# Editing a nanobody against a bacterial Aha1-like protein

The target was a bacterial Activator of Hsp90 ATPase homologue 1/2-like C-terminal domain-containing protein.

Target sequence: MNKEVLVKEVNINAPAARVWEAITSKDEMKQWTGFDIAALEPVVGFEFSFYGYNEGTAFLHLCKITEVVPNKKFAYSWRYESMPDIDTLVTIELFDEGGRTRVRLTHEGLDKFPQDGDYKRSNFDMGWTEITKLLKELIEKK

Starting nanobody (VHH, 113 residues): DVQLVESGGGLVQPGGSLRLSCAASESISSIGFLAWYRQGPGEQRELVAVILGVFPSKYADSVKGRFTISRDNAKNMVYLLMSNLRPEDTAVYYCNRLNGGPWGQGTQVTVSS

Predicted structure:
Amino acid sequence: MNKEVLVKEVNINAPAARVWEAITSKDEMKQWTGFDIAALEPVVGFEFSFYGYNEGTAFLHLCKITEVVPNKKFAYSWRYESMPDIDTLVTIELFDEGGRTRVRLTHEGLDKFPQDGDYKRSNFDMGWTEITKLLKELIEKK
Amino acid sequence: DVQLVESGGGLVQPGGSLRLSCAASESISSIGFLAWYRQGPGEQRELVAVILGVFPSKYADSVKGRFTISRDNAKNMVYLLMSNLRPEDTAVYYCNRLNGGPWGQGTQVTVSS
């Protein structure tokens, strides 16, 4: 496994189109990720941002959509306002498997962040693990 | 073997504020993600808030805008600041790893006039 690429996979008992709605809707994305985004359109070049908070510190995330293949692939860059020269890439791929969907989330470039604090790779590993679990729970709930 | 100890509960009037504390026996950066849960009388335990590191914190809909989860890595503490408290917030509050166990004793919060 490439140390620079984090990979999470989850199998969701739903068609790819339903999963696509969850990952590209700002209101649904808020439910499984907590990202509070003012607007989201799944078009290449669309920019969105959101805050995370820890120890009273605001983490402003700056994202730009880099790839959109409907029902198959959604990718966006991921950087922090506090470290604008460190750019990383989140890619979400959907594989339709007979009415079930295998979701593969990858996050490239995490090793570029400082590894002695809140941006360490293991935090992203744990965070994406829980967030992808919540995606499955949201979709399979009803 | 991580020990998590809740404190800061008490009796408060509606509209009041409390800050709950969760003391960890190990570095909280090594524990994983920490969360607050609550269990009201005769109810199932429910997730209230979770810190997801650099990701946005997540809150139950019933507490959004009123509760704030935070942490202090240097003190190995996680906090839940509760404001504008309502009688329905009355519960035993627990700190734990997200989807973890075992549960501590919790801290009782009672909102009553």

The site lay across the target's helices, strands and loops. It offered aromatic side chains, including Phe35, Phe59, Trp78, Tyr80, Phe124 and Trp128, along with the acidic Glu55, Asp118 and Glu130. Numbering is sequential along each chain and follows no antibody scheme.

All structures and outcomes here were computed, not measured, so real binding may differ. Each candidate was made from, and compared with, the working design, meaning the best binder up to that point.

## Candidate 1: F33W+P56K

Binder Phe33 in CDR1 became a larger tryptophan, and Pro56 in CDR2 a flexible, charged lysine. Neither had assignable contacts, because the starting nanobody could not be placed reliably on the target. The candidate ranked lower. Its placement was also uncertain, so no contact explained the drop.

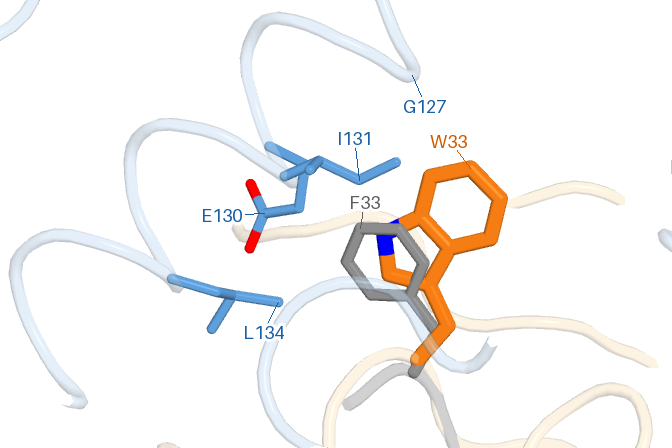
F33W near target Glu130 and Ile131, with the old binder overlaid on the new pose, the old side chain gray, the new one orange and target residues blue. The close-ups each come from a single predicted structure, whose polar contacts are dashed; some don't hold up in repeat predictions, and the text doesn't count them.

## Candidate 2: S29N+F55W

Binder Ser29 in CDR1 became asparagine, and Phe55 in CDR2 became tryptophan. Predicted affinity was essentially unchanged, and the starting sequence was kept. The positions stayed polar and aromatic, respectively, and no clear binding mode emerged.

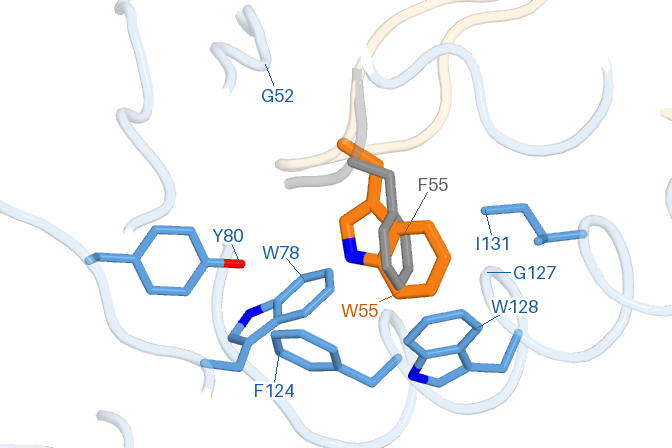
F55W among target Trp78, Tyr80, Phe124 and Trp128.

## Candidate 3: F33A+V54H

These edits removed the ring of binder Phe33 and put a polar histidine in place of Val54 in CDR2. The calculation disfavored the pair, without a dependable structure to show why.

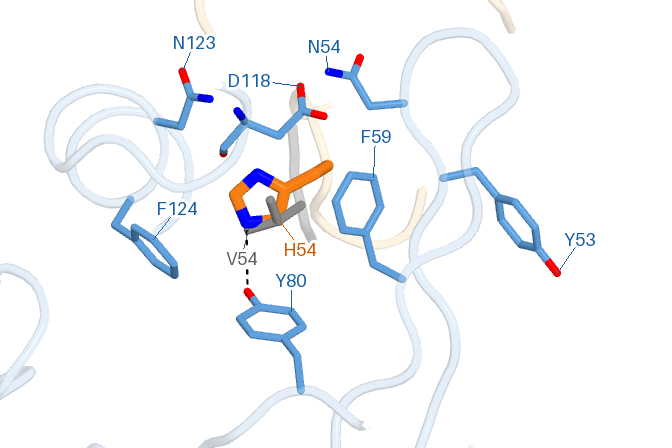
V54H near target Phe59, Tyr80 and Phe124.

## Candidate 4: F55L+L98H

Binder Phe55 became a smaller, still hydrophobic leucine, while Leu98 in CDR3 became histidine. This was a poorer predicted binder, and its interface remained undefined.

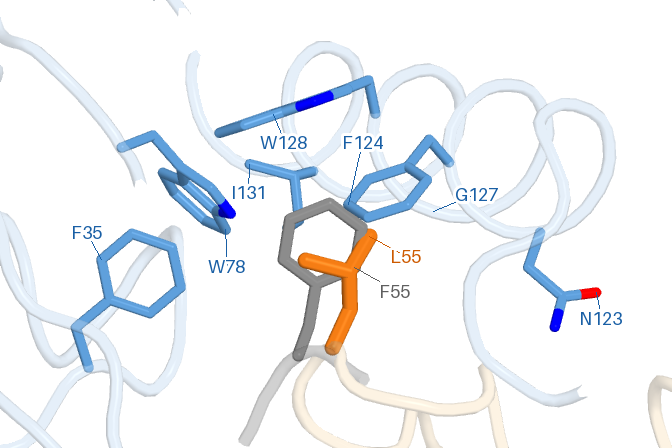
F55L among target Phe35, Trp78 and Trp128.

## Candidate 5: P56H+K58L

In the binder's CDR2, histidine lifted the backbone restraint of Pro56, and leucine removed the charge of Lys58. Predicted affinity was lower, with no trustworthy contacts to interpret.

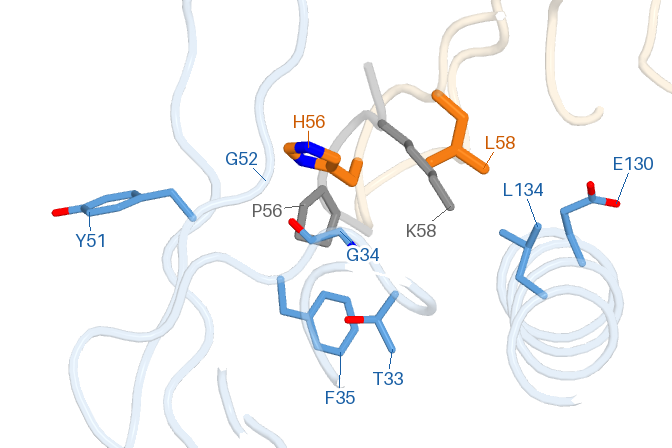
P56H+K58L near target Gly34, Phe35 and Leu134.

## Candidate 6: G53L+S57W

Two small CDR2 residues of the binder, Gly53 and Ser57, gave way to bulky hydrophobic ones. The candidate ranked lower, and the added nonpolar surface did not settle its position on the target.

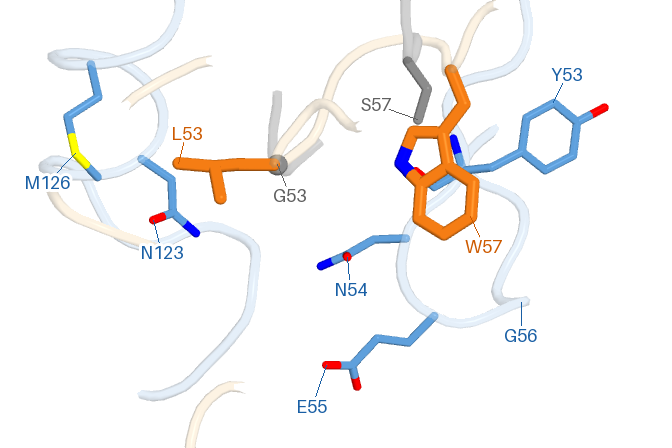
G53L+S57W near target Tyr53, Asn54 and Asn123.

## Candidate 7: V54R+F55T

The binder's hydrophobic neighbors Val54 and Phe55 became charged arginine and polar threonine. The result was a poorer predicted binder. Lost hydrophobic surface may have mattered, but the structure was too uncertain to tell.

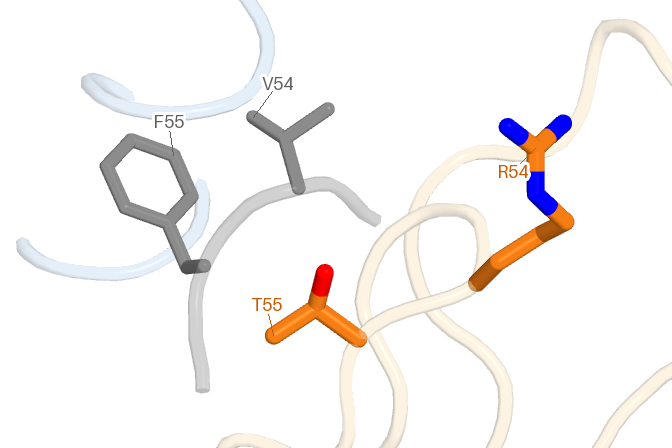
V54R+F55T, with the old binder overlaid on the new pose and no target residue close enough to draw.

## Candidate 8: G32R+F55E

Binder Gly32 in CDR1 took a positive side chain and Phe55 a negative one. The pair was disfavored, again with no reliable geometry to explain it. The starting nanobody remained the working design.

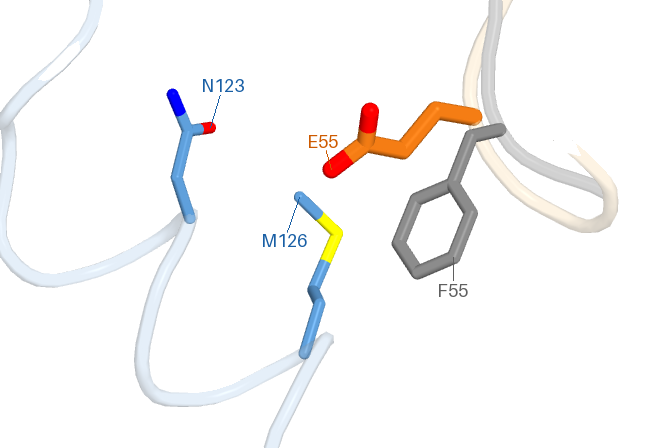
F55E near target Asn123 and Met126, with the old binder overlaid on the new pose.

## Candidate 9: G53P+V54P

Binder Gly53 and Val54, which had no established contacts, both became proline. Predicted affinity was much higher, a well-defined complex appeared, and both edits were carried forward.

Binder Pro53 rested against target Phe59 and Asp118, and its backbone hydrogen-bonded to target Asn123. Binder Pro54 nestled among target Phe59, Tyr80, Tyr119 and Phe124. Glycine permits many backbone shapes and proline few, so the pair probably held CDR2 in a shape that fitted the site. Proline rings also stack well against aromatic faces. This candidate did not separate the two contributions.

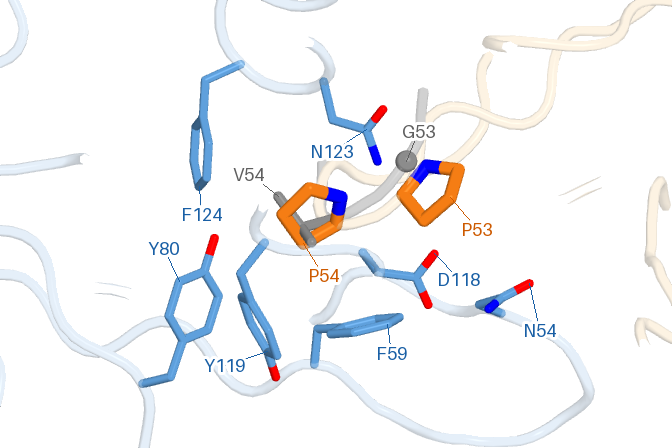
G53P+V54P beside target Phe59, Tyr80, Asp118, Tyr119, Asn123 and Phe124.

## Candidate 10: P53G+S57P

Binder Pro53, which contacted target Phe59, Asp118 and Asn123, reverted to glycine. Binder Ser57, which only grazed target Tyr53, became proline. The candidate ranked far lower and no longer had a defined placement. The loop held as many prolines as before, suggesting that their location mattered, although either edit could have caused the loss.

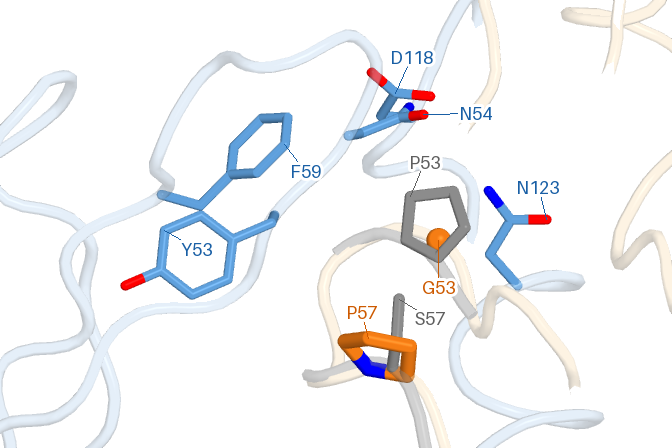
P53G+S57P near target Tyr53, Phe59, Asp118 and Asn123.

## Candidate 11: F55N+N99M

Binder Phe55, seated in a pocket of target Phe35, Trp78, Phe124, Gly127, Trp128 and Ile131, became asparagine. Binder Asn99 in CDR3, hydrogen-bonded to target Glu130, became methionine. The calculation strongly disfavored the pair, and the binding mode became uncertain. A small polar amide probably filled the hydrophobic pocket poorly, and methionine's side chain could not donate the hydrogen bond.

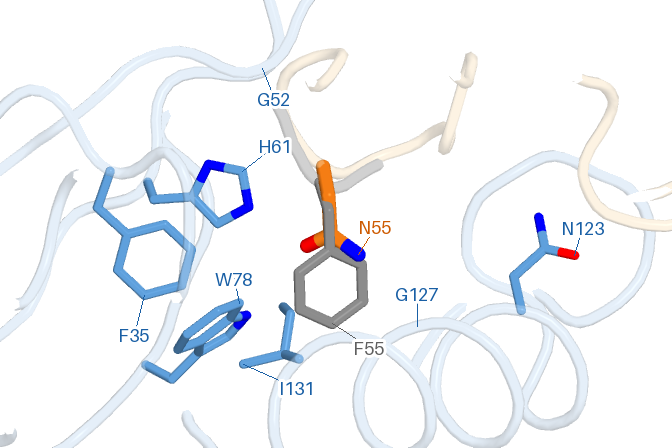
F55N near target Phe35, Trp78 and Ile131, with the variant overlaid on the earlier design's pose.

## Candidate 12: F55E+N99K

Binder Phe55 in the pocket now became glutamate, and Asn99, the partner of target Glu130, became lysine. Predicted affinity was much lower, and no reliable complex formed in the model. Lysine could in principle pair with target Glu130, so the cost of burying a charge at binder position 55 seemed the likelier cause.

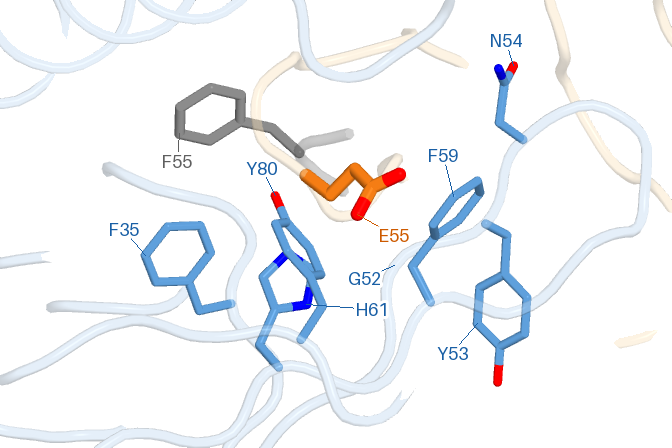
F55E near target Phe35, Phe59, His61 and Tyr80.

## Candidate 13: S57T+K58R

Binder Ser57, in marginal contact with target Tyr53, became threonine. Binder Lys58, lying against target Leu134, became arginine. This was a better predicted binder and became the working design.

Binder Arg58 kept that packing and added hydrogen bonds to the backbone of target Gln31, Trp32 and Thr33, whereas binder Thr57 only brushed target Tyr53 and Asn54. Arginine's broad guanidinium group can reach several carbonyls at once, a plausible source of the gain, though the edits were not tested separately. The bond from binder Asn99 to target Glu130 disappeared, suggesting that it was dispensable.

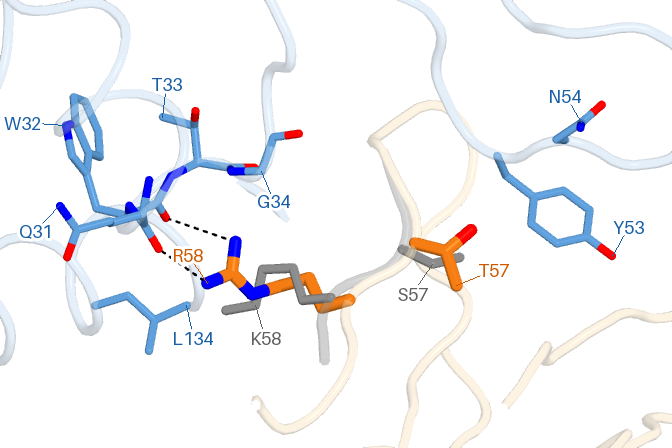
S57T+K58R near target Gln31, Trp32, Thr33, Tyr53 and Leu134.

## Candidate 14: P53G+R58L

Glycine replaced binder Pro53, which lay against target Phe59 and Asp118. Leucine replaced binder Arg58, which bonded to the target backbone from Gln31 to Thr33. The candidate ranked far lower.

Both new residues made only glancing contacts. Binder Pro54 lost its packing against target Phe59 and Tyr80, and binder Ser29 lost a backbone hydrogen bond to target Lys120. New contacts, including a backbone bond from binder Pro54 to target Tyr80, did not compensate. The loop had probably shifted after losing two supports together.

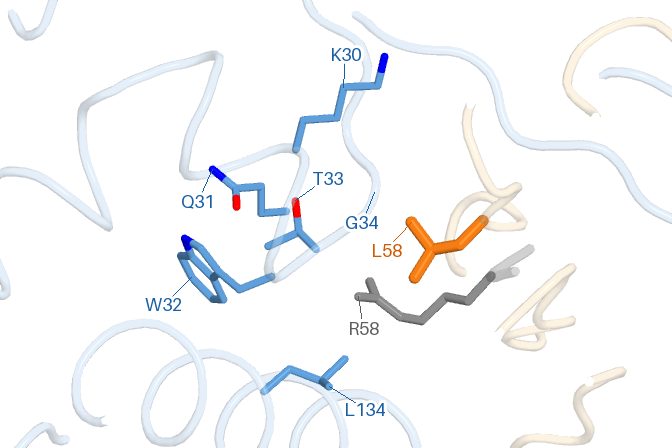
R58L near target Gln31, Trp32, Thr33 and Gly34.

## Candidate 15: I51R+T57F

Binder Ile51 in CDR2, with no consistent target contact, became arginine. Binder Thr57, skimming target Tyr53 and Asn54, became phenylalanine. The pair was strongly disfavored.

Binder Arg51 formed a hydrogen bond to target Asn54 and a salt bridge with target Glu55, while binder Phe57 pressed against target Tyr53 and Asn54. However, Arg71 in the binder's framework lost its salt bridge with target Asp118. That loss may have contributed, but the contacts, mostly gains, did not explain so large a drop.

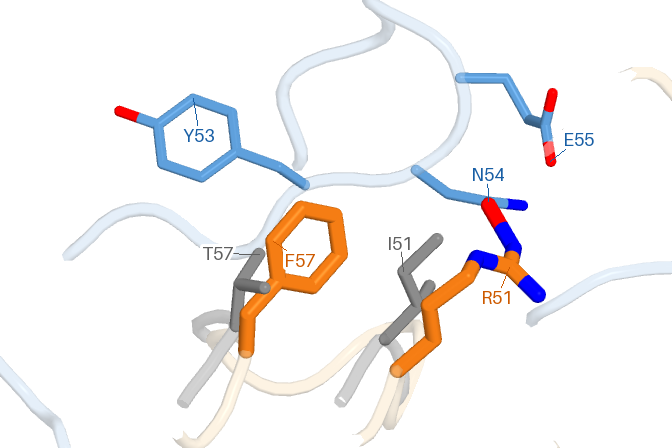
I51R+T57F beside target Tyr53, Asn54 and Glu55.

## Candidate 16: S29D+L52M

Binder Ser29, whose backbone bonded to target Lys120, became aspartate. Binder Leu52 in CDR2, without a stable target contact, became methionine. Predicted affinity was higher, and both edits entered the working design.

Binder Met52 lay against target Glu130, and binder Asn99 regained its hydrogen bond to that residue. Binder Asp29 kept the backbone bond but brought its negative charge near target Asp118. The reach of the unbranched methionine may have outweighed this repulsion, although neither edit was tried alone.

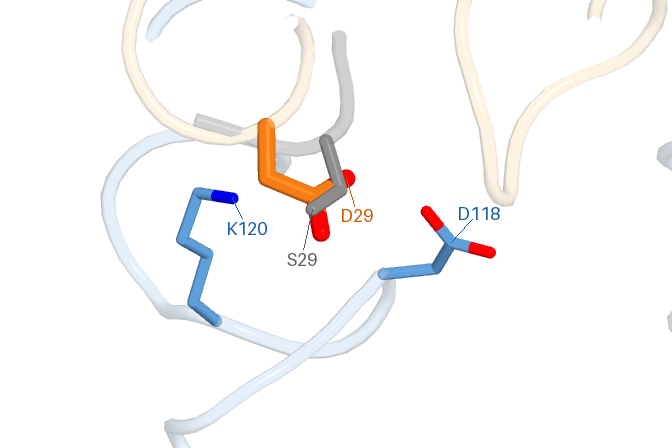
S29D beside target Asp118 and Lys120.

## Candidate 17: D29E+P56K

Binder Asp29, near target Asp118 and Lys120, was lengthened to glutamate. Binder Pro56, fitted against target Gly34, Phe35, Phe50 and Gly52, became lysine. This was a poorer predicted binder.

Binder Glu29 retained both the backbone bond and the like-charge neighbor. Binder Lys56 made only light contact with target Gly34 and Tyr51 to Tyr53, and binder Arg58 lost its bond to target Thr33. A compact ring probably suited this glycine and aromatic surface better than a long charged chain.

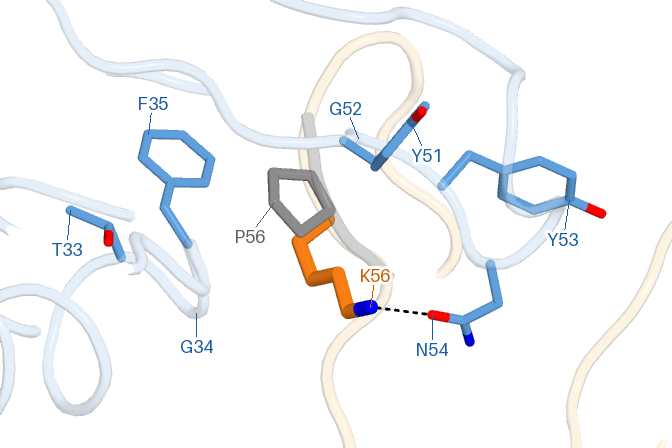
P56K near target Gly34, Phe35, Tyr51 and Gly52.

## Candidate 18: R58L+L98F

Binder Arg58, bonded to the target backbone and resting on target Leu134, became leucine. Binder Leu98, lying against target Glu130, became phenylalanine. Predicted affinity was much lower.

Binder Phe98 still met target Glu130, but binder Leu58 merely grazed target Thr33, Gly34 and Leu134. Leucine's side chain cannot donate hydrogen bonds, so their loss was the likely cause. Candidate 14 agreed with this reading, though it too carried a second edit.

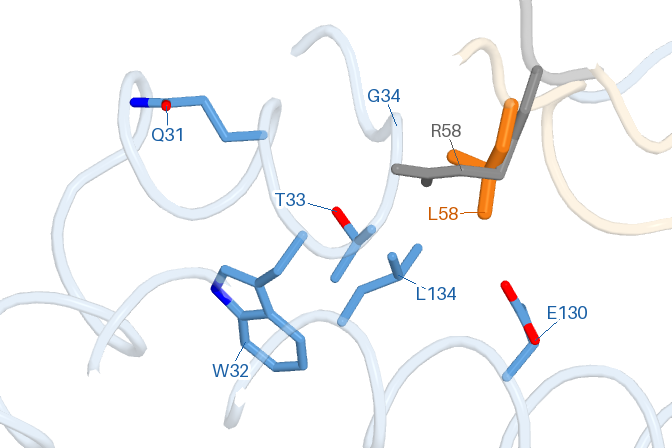
R58L near target Thr33, Gly34 and Leu134.

## The design with S29D+L52M+G53P+V54P+S57T+K58R

Candidate 16 was the best overall. It ranked far higher than the starting nanobody and had a confidently predicted interface.

Final sequence: DVQLVESGGGLVQPGGSLRLSCAASESIDSIGFLAWYRQGPGEQRELVAVIMPPFPTRYADSVKGRFTISRDNAKNMVYLLMSNLRPEDTAVYYCNRLNGGPWGQGTQVTVSS

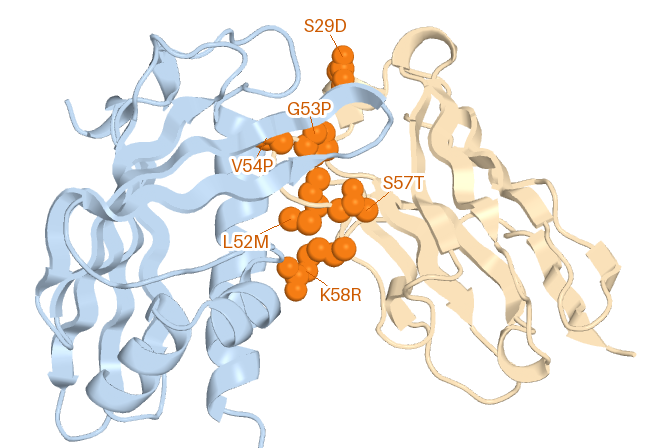
The whole final complex, with the target pale blue, the binder pale orange and side chains that differ from the start as orange spheres.

## What the predictions favored for this target

The predictions favored a stiff, largely hydrophobic CDR2 set against the target's aromatic residues. On the binder, prolines at 53 and 54 covered the patch around target Phe59, a hydrophobic aromatic ring at 55 filled the pocket by target Trp78 and Trp128, and a compact proline at 56 lay against target Gly34 and Phe35. Position 58 did best with arginine, which donated hydrogen bonds to the target backbone.

Around this core, binder Phe33 lay on target Asn123, Met126 and Gly127, while binder Met52, Leu98 and Asn99 gathered at target Glu130. Binder Arg71 paired with target Asp118. Binder position 29 bonded to target Lys120 through its backbone, whether it held serine, aspartate or glutamate.

The calculation disfavored candidates with a return to glycine at binder position 53, polar or charged residues at 55 or 56, leucine at 58, or bulky aromatics at 57. Because edits always came in pairs, these preferences remained inferences. Extra contacts alone did not ensure higher predicted affinity, and the favored designs preserved both the packing of CDR2 and the polar contacts beside it.